Side-chain replacements in a minibinder against a plasmid maintenance system antidote protein

The target is a plasmid maintenance system antidote protein from Cyanophyceae.

Target sequence: MIETTRTFTPDWVSPPGDTIADILEERDWTQVQLAERLGYTTKHISQLINGKAPINEETALKLERVLGSTTAFWLNREAQYRAALARIEEENRLKGWTCWLEGATRKSEIGV

Starting binder sequence: DYLYRLMARRKDIVSDELLNAYYIFSTEFEDFFSQASEGERALILQQYRDSFYIFYLKHRKVFKEVLASQ

In silico complex, binder last:
Amino acid sequence: MIETTRTFTPDWVSPPGDTIADILEERDWTQVQLAERLGYTTKHISQLINGKAPINEETALKLERVLGSTTAFWLNREAQYRAALARIEEENRLKGWTCWLEGATRKSEIGV
Amino acid sequence: DYLYRLMARRKDIVSDELLNAYYIFSTEFEDFFSQASEGERALILQQYRDSFYIFYLKHRKVFKEVLASQ
Repeated sequence: MIETTRTFTPDWVSPPGDTIADILEERDWTQVQLAERLGYTTKHISQLINGKAPINEETALKLERVLGSTTAFWLNREAQYRAALARIEEENRLKGWTCWLEGATRKSEIGV
Repeated sequence: DYLYRLMARRKDIVSDELLNAYYIFSTEFEDFFSQASEGERALILQQYRDSFYIFYLKHRKVFKEVLASQ
């Protein structure tokens, strides 16, 4: 990998579902109200907020229209979140092998 | 740097952790921006705005109170 410039990506960036919940609290909206405005079920909204459902292009456009920011903002946040989940899943697979062989805990738990 | 000073004057509502997080965020941005070529600065500014918006939302009650005291 050629790294000619570093990007500015602070470590404290939260998952997109947390941002959705924060905006709802700011506006004093319920998840039911968001679901109605997006044309989704309340179950789907809950899944978006909890990271159980992906933010695809259609959802990002709707979020831009209803909550603001840009479609790119929502898609970038989702990509960062999915990348973090993929890394966690890979670590858990490796931990599963080390736990099975050694009876050990996750690497992050060992560091604590 | 003006927001840092406002926050530092309100340690009754701004935790040391929050103030330090903002300081690190702000100094890292300044380092990236000062070393960036003219073509890179627009991207860095976009990344700064997006990241600060998330940071602001996360700590919105604190930021609103700090700014309201002006």

Every structure here is predicted, and every verdict on binding is computed from those models rather than measured.

1. How does the starting binder fare with aspartate in place of Phe32 and tyrosine in place of Phe55? It ranks lower, so the start remains the current lead. Phe32, on the binder's second helix, lies against target Arg6, Thr7 and Phe8, while Phe55, on the third, meets target Trp12. The variant cannot be placed reliably, but added polarity may suit these loop contacts poorly.

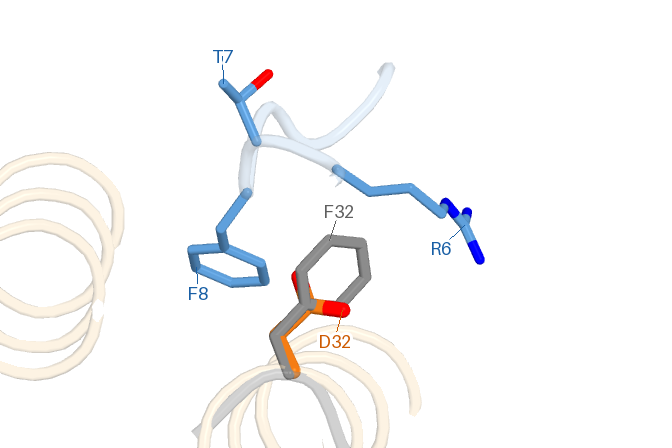
Aspartate in place of Phe32, overlaid on the earlier pose, with the old side chain gray, the new one orange and target Arg6, Thr7 and Phe8 blue. Here and below, any dashes link polar atoms that lie close in one sampled model; the text follows the consensus of the predictions, so the two can differ.

2. What about glutamate in place of Phe32 and methionine in place of Phe55? Predicted affinity falls sharply, and no dependable binding arrangement emerges. Two rings that rested on the target's loop are gone, and a charge beside target Phe8 could be costly, though this round cannot separate the two effects.

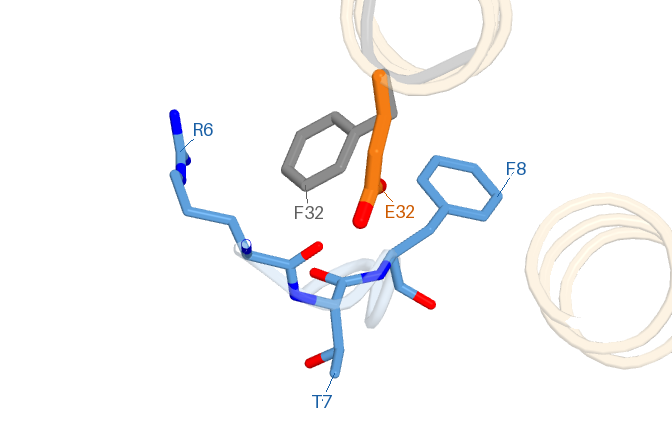
Glutamate in place of Phe32, overlaid on the earlier pose beside target Arg6, Thr7 and Phe8.

3. What follows from valine in place of Phe29 and leucine in place of Lys64? The pair underperforms in silico. In the current lead, Phe29 on the second helix touches target Phe8, and Lys64 on the third forms a salt bridge with target Glu26. The new contacts are uncertain, but valine has less reach and leucine has no charge, so either could contribute.

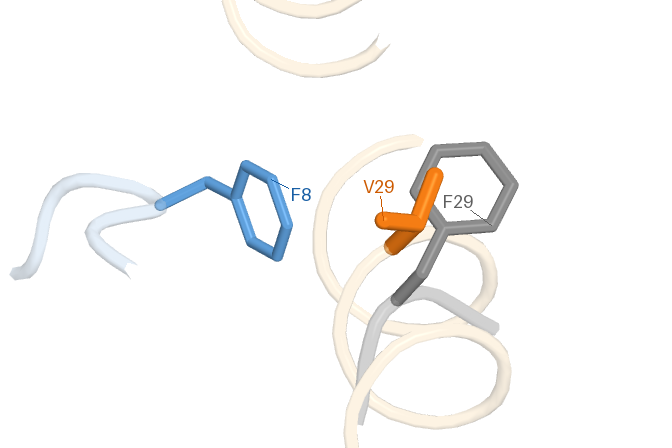
Valine in place of Phe29, with target Phe8.

4. Where does a binder with glutamate in place of Phe32 and isoleucine in place of Gln47 stand? It ranks worse than the current lead, and its position on the target is unresolved. Gln47, on the third helix, sits against target Thr7 and Phe8 and hydrogen-bonds to the latter's backbone. An isoleucine side chain cannot make that bond, which may compound the cost of a charge at binder position 32.

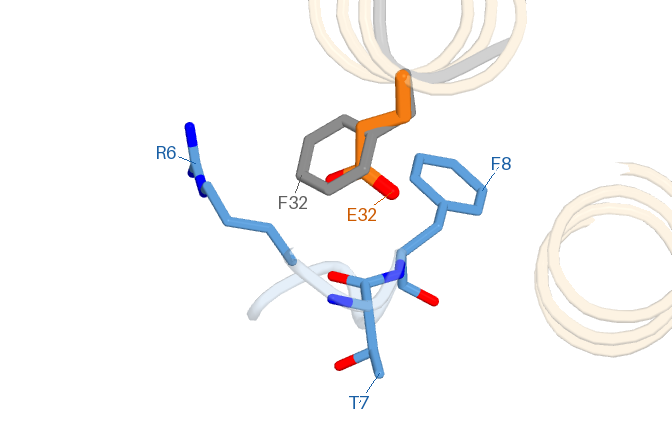
Glutamate in place of Phe32, superimposed on the earlier pose near target Arg6, Thr7 and Phe8.

5. What happens with glycine in place of Tyr53 and asparagine in place of Arg60? The combination is predicted to be severely damaging. From the third helix, Tyr53 covers target Phe73, and Arg60 forms salt bridges with target Glu25 and Asp22. The variant has no trustworthy placement, plausibly because glycine removes the ring and loosens the helix while asparagine gives up the positive charge.

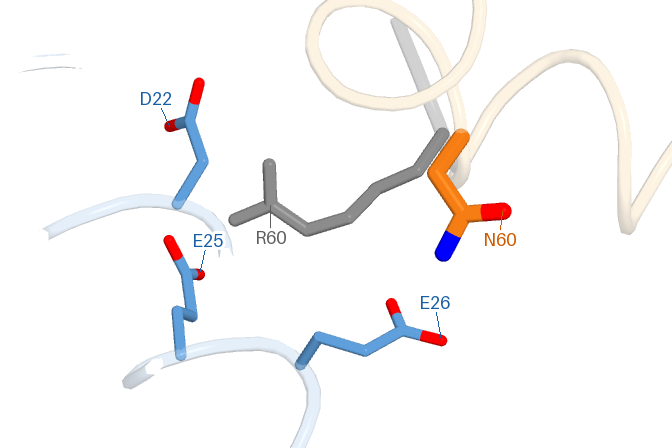
Asparagine in place of Arg60, overlaid on the earlier pose with target Asp22, Glu25 and Glu26.

6. How do valine in place of Ile54 and arginine in place of Lys58 affect the design? It ranks higher and becomes the current lead, carrying both third-helix replacements forward. Valine keeps the contacts with target Phe73 and Arg77. Whereas Lys58 only grazed target Trp12 and Asp22, Arg58 forms salt bridges with target Asp18 and Asp22, and binder Lys61 now pairs with target Glu25. Better charge matching probably helps, even though binder Glu28 comes near the like-charged target Asp11, but neither replacement is tested alone.

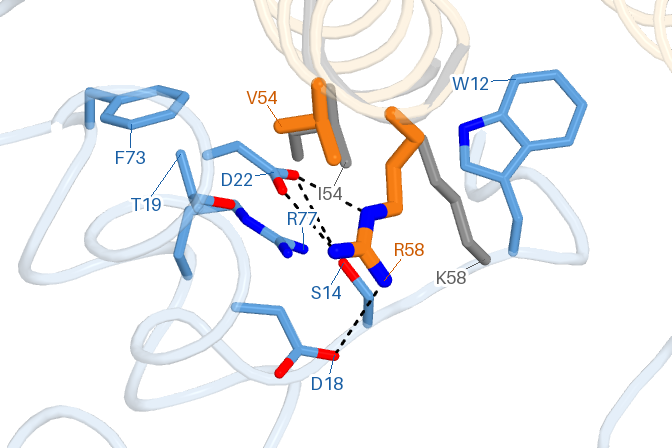
Valine in place of Ile54 and arginine in place of Lys58, with target residues including Asp18, Asp22, Phe73 and Arg77.

7. What comes of methionine in place of Ile44 and valine in place of Phe55? This variant ranks far below the current lead and yields no reliable complex. Ile44, on the third helix, only brushes target Phe8, while Phe55 rests on target Trp12. Valine may be too short to cover that tryptophan, although the methionine could share the blame.

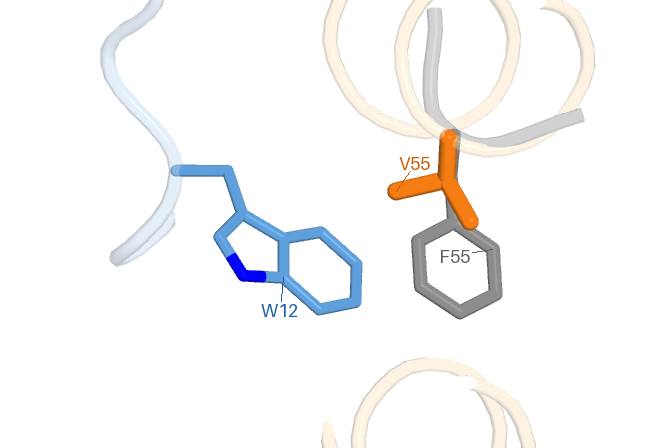
Valine in place of Phe55, with target Trp12.

8. How does the binder respond to phenylalanine in place of Tyr48 and threonine in place of Ser51? Its predicted affinity falls. On the third helix, Tyr48 touched target Phe8 and Ser51 touched target Pro10, but neither successor holds a consistent contact. Binder Phe32 also loses target Arg6, and binder Arg60 shifts its packing from target Asp22 to Glu26. Removing a hydroxyl and adding a methyl seem enough to disturb a close fit.

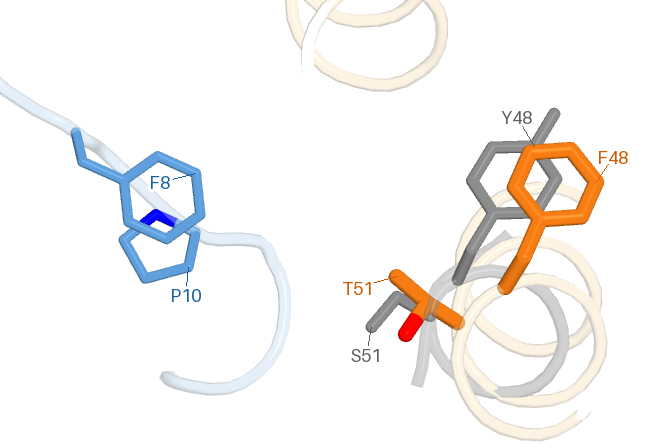
Phenylalanine in place of Tyr48 and threonine in place of Ser51, with target Phe8 and Pro10.

9. What does histidine in place of Phe25 do? It is predicted to be tolerated, ranking about level with the current lead, which is retained. Phe25, on the second helix, contacts target Phe8, Pro10 and Trp12, and histidine keeps the last two. Elsewhere, binder Phe32 loses target Arg6, while binder Glu28 no longer crowds target Asp11. A smaller, more polar ring apparently does much of the same job.

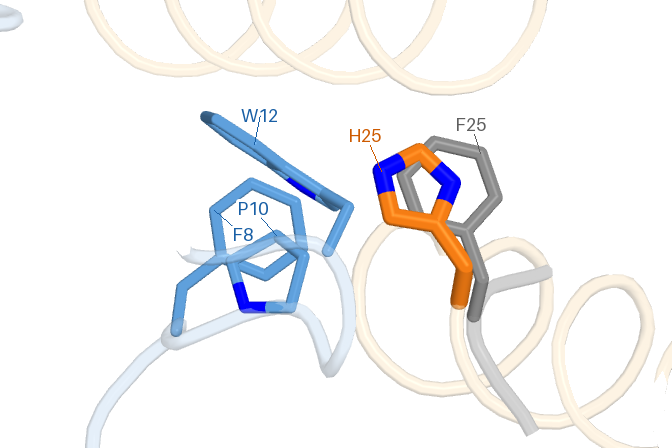
Histidine in place of Phe25, with target Phe8, Pro10 and Trp12.

10. Where do leucine in place of Tyr53 and arginine in place of Leu57 leave the design? It ranks far worse, with no dependable fit to inspect. The original third-helix residues meet two hydrophobic side chains on the target's helices, Tyr53 at Phe73 and Leu57 at Ile23. Losing a ring at one and adding a charge at the other could weaken both contacts.

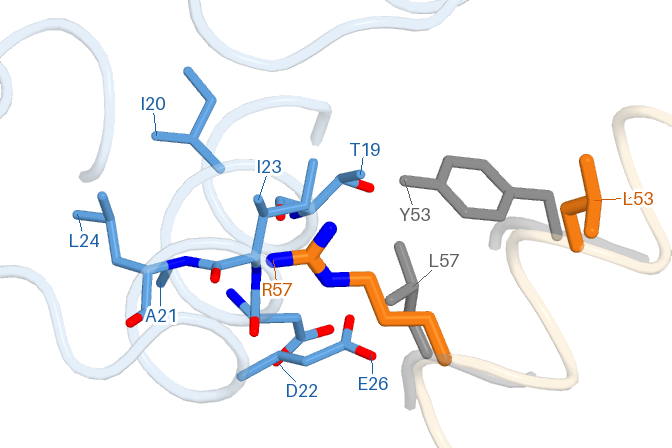
Leucine in place of Tyr53 and arginine in place of Leu57, overlaid on the earlier pose near target Thr19, Asp22, Ile23 and Glu26.

11. What is the result of tyrosine in place of Asp50 and glutamate in place of Arg58? Predicted affinity drops steeply, and the binding geometry becomes uncertain. Glutamate would put a negative charge where arginine paired with target Asp18 and Asp22, making repulsion a likely cause. Asp50, on the third helix, lies against target Phe73, so a bulky tyrosine might also crowd that spot.

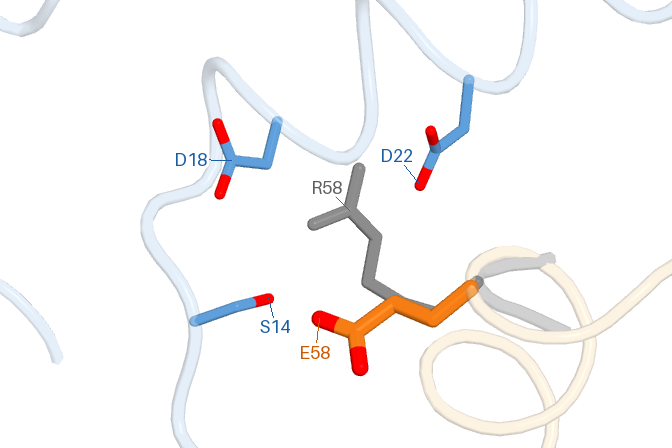
Glutamate in place of Arg58, superimposed on the earlier pose with target Ser14, Asp18 and Asp22.

12. How does aspartate in place of Phe25 compare with the current lead? It ranks much lower and cannot be positioned with confidence. A short, charged side chain is probably a poor partner for the rings of target Phe8, Pro10 and Trp12. Together with the histidine in round 9, this suggests that the site accepts some polarity if a flat ring remains.

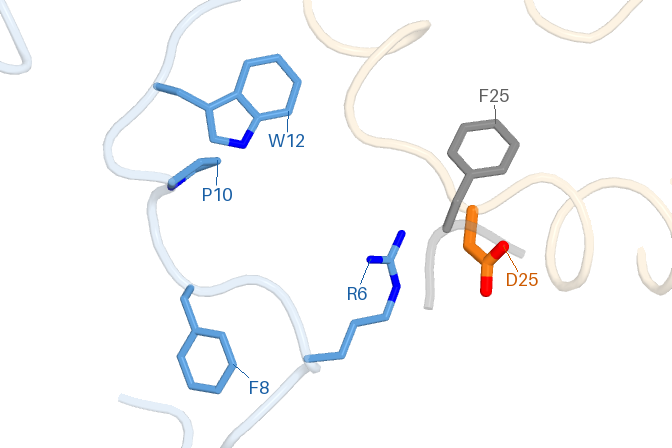
Aspartate in place of Phe25, with target Arg6, Phe8, Pro10 and Trp12.

13. What happens with arginine in place of Leu57 on its own? The design underperforms in silico, leaving the new contacts unresolved. Although acidic target residues are nearby, leucine's partner is target Ile23, so this position seems to need a nonpolar side chain. The loss is smaller than in round 10, implying that leucine at binder position 53 adds to the damage there.

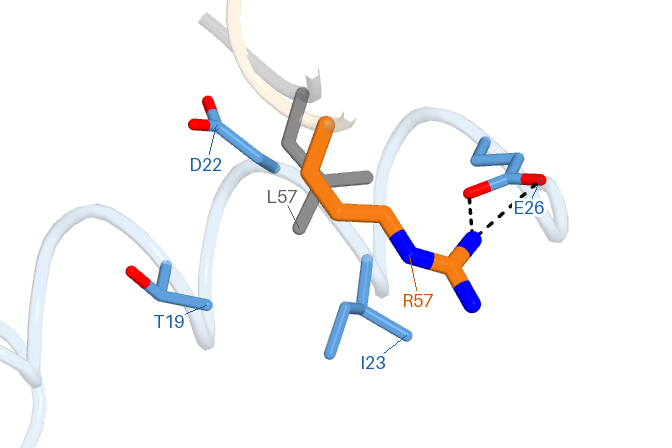
Arginine in place of Leu57, with target Thr19, Asp22, Ile23 and Glu26.

14. How does lysine in place of Ser51 turn out? This single replacement is predicted to be highly damaging, and no credible arrangement is found. Serine tucks against target Pro10, where a long, charged chain may have no room. A tight space would also fit round 8, in which threonine fails to keep that contact.

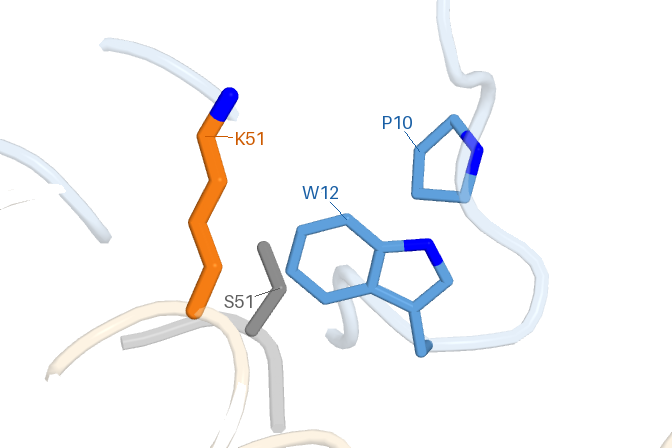
Lysine in place of Ser51, with target Pro10 and Trp12.

15. What does aspartate in place of Phe32 do by itself? The binder ranks far worse and has no reliable placement. Target Arg6 might look like a partner for an acid, but the original ring also covers target Thr7 and Phe8. Trading that nonpolar cover for a charge appears costly, consistent with rounds 1, 2 and 4.

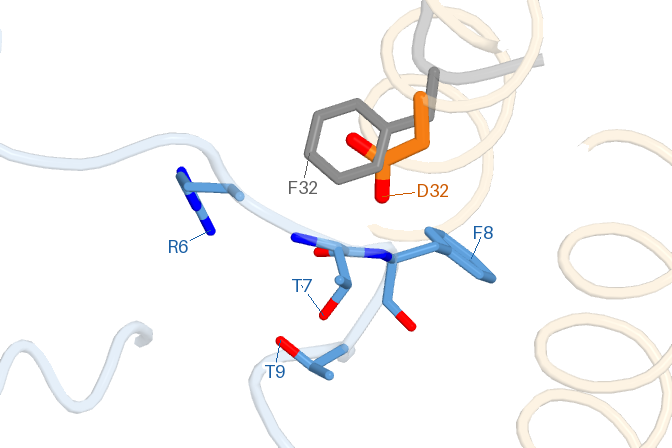
Aspartate in place of Phe32, overlaid on the earlier pose with target Arg6, Thr7, Phe8 and Thr9.

16. What is the effect of methionine in place of Ala21? Predicted affinity rises, and Met21 joins Val54 and Arg58 in the current lead. Both the old and the new side chain on the second helix make only glancing contact with target Trp12, so the contacts do not explain the gain.

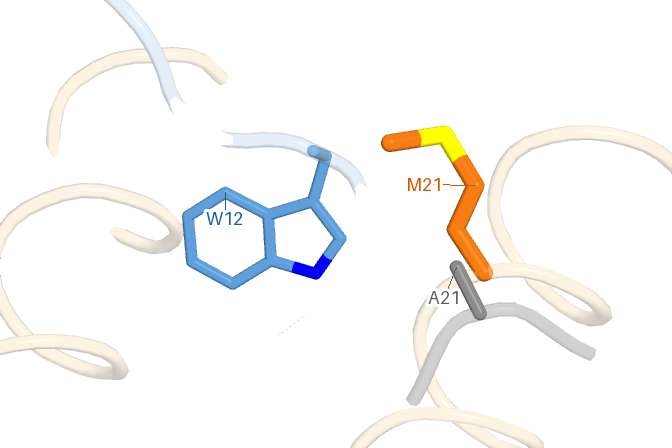
Methionine in place of Ala21, with target Trp12.

17. How does the design fare with arginine in place of Ile24 and valine in place of Phe32? It outperforms the current lead by a wide margin in silico, and both replacements are kept. Ile24, on the second helix, had no lasting partner, whereas Arg24 forms a salt bridge with target Asp11. Val32 retains only target Arg6, but binder Glu40 gains a salt bridge to that arginine and a hydrogen bond to its backbone. Binder Glu28 leaves target Asp11 and settles against target Phe8. The new charge pairs plausibly drive the gain, though credit cannot be divided between the replacements.

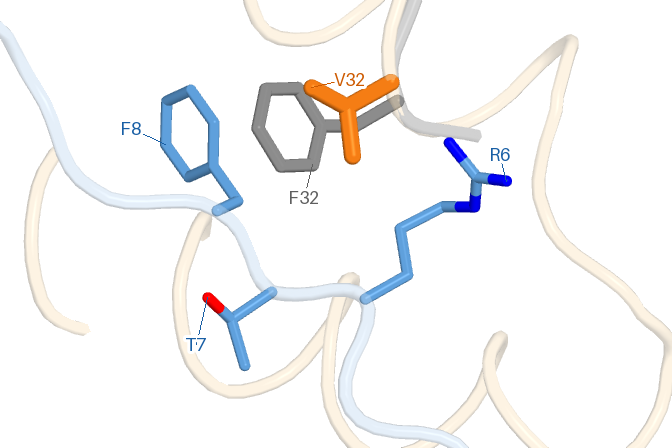
Valine in place of Phe32, with target Arg6, Thr7 and Phe8.

18. What about isoleucine in place of Val32 and methionine in place of Phe55? The ranking is essentially unchanged, and the current lead stays. Isoleucine touches target Phe8 instead of Arg6, while methionine preserves the contact with target Trp12. Both sites seem to allow some nonpolar alternatives, which points toward glutamate as the main problem in round 2, albeit in a different background.

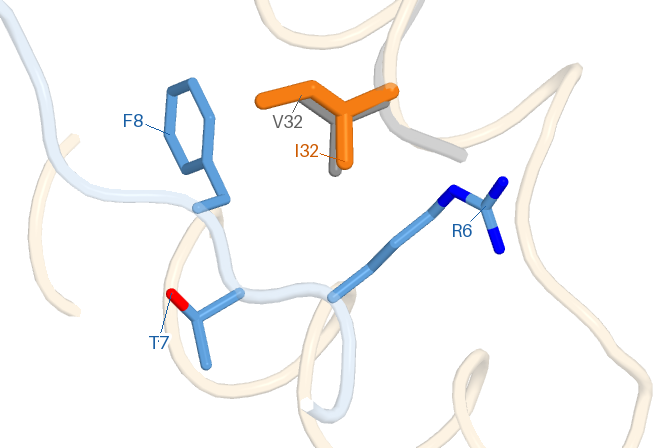
Isoleucine in place of Val32, with target Arg6, Thr7 and Phe8.

19. What follows from arginine in place of Asp50 and tyrosine in place of Phe55? The variant ranks far lower, and its contacts cannot be read with confidence. Asp50 sits against target Phe73, where arginine could be too bulky or be repelled by target Arg77. Tyrosine adds a hydroxyl to the ring that meets target Trp12. Either may hurt, and neither is tried alone.

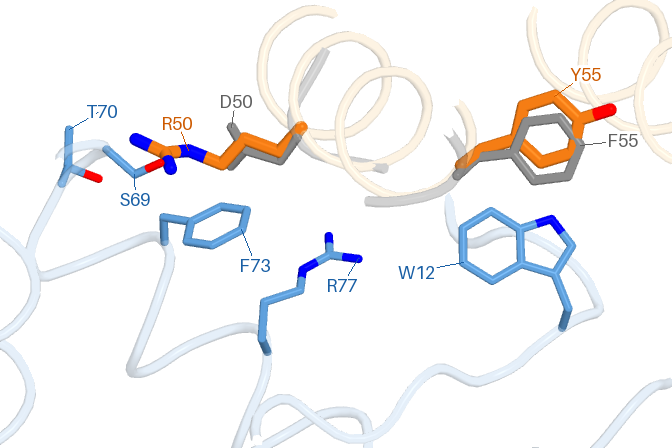
Arginine in place of Asp50 and tyrosine in place of Phe55, overlaid on the earlier pose with target residues including Trp12, Phe73 and Arg77.

The best design overall comes from round 17 and carries Met21, Arg24, Val32, Val54 and Arg58. It ranks far higher than the start, and its interface is predicted with confidence.

Final binder sequence: DYLYRLMARRKDIVSDELLNMYYRFSTEFEDVFSQASEGERALILQQYRDSFYVFYLRHRKVFKEVLASQ

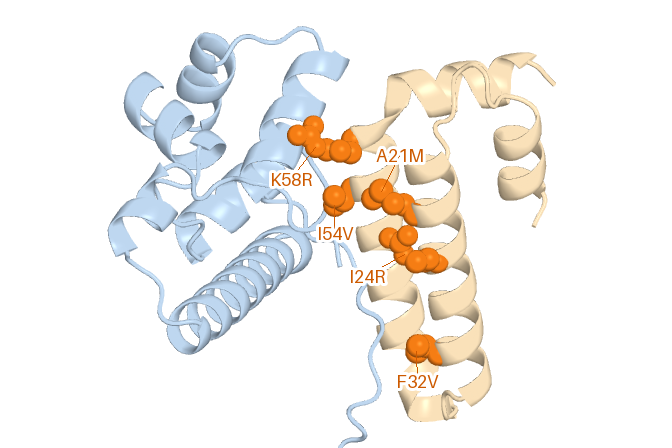
The whole final complex, with the target pale blue, the binder pale orange and the side chains that differ from the start as orange spheres.

The predictions favor a binder that covers the target's Phe8, Pro10 and Trp12 with largely nonpolar side chains. That means a ring at binder position 25 and phenylalanine or methionine at 55, supported by Met21, Phe29 and Tyr48. Binder Gln47 supplies a hydrogen bond to the loop's backbone, and position 51 does best as a small serine, which in the final model also hydrogen-bonds to target Arg77. On the target's helices, Phe73 is met by binder Asp50, Tyr53 and Val54, and Ile23 by binder Leu57.

Around this core, the predictions favor complementary charges. Binder Arg24 faces target Asp11, binder Arg58, Arg60 and Lys64 line the target's acidic stretch of Asp18, Asp22, Glu25 and Glu26, and binder Glu40 pairs with target Arg6, alongside a compact nonpolar residue at binder position 32.

The clearest predicted liabilities in the binder are aspartate at 25 or 32, lysine at 51 and arginine at 57. Paired replacements suggest, less firmly, avoiding an acid at 58, bulky residues at 50, valine or tyrosine at 55, and loss of the ring at 53 or the positive charge at 60.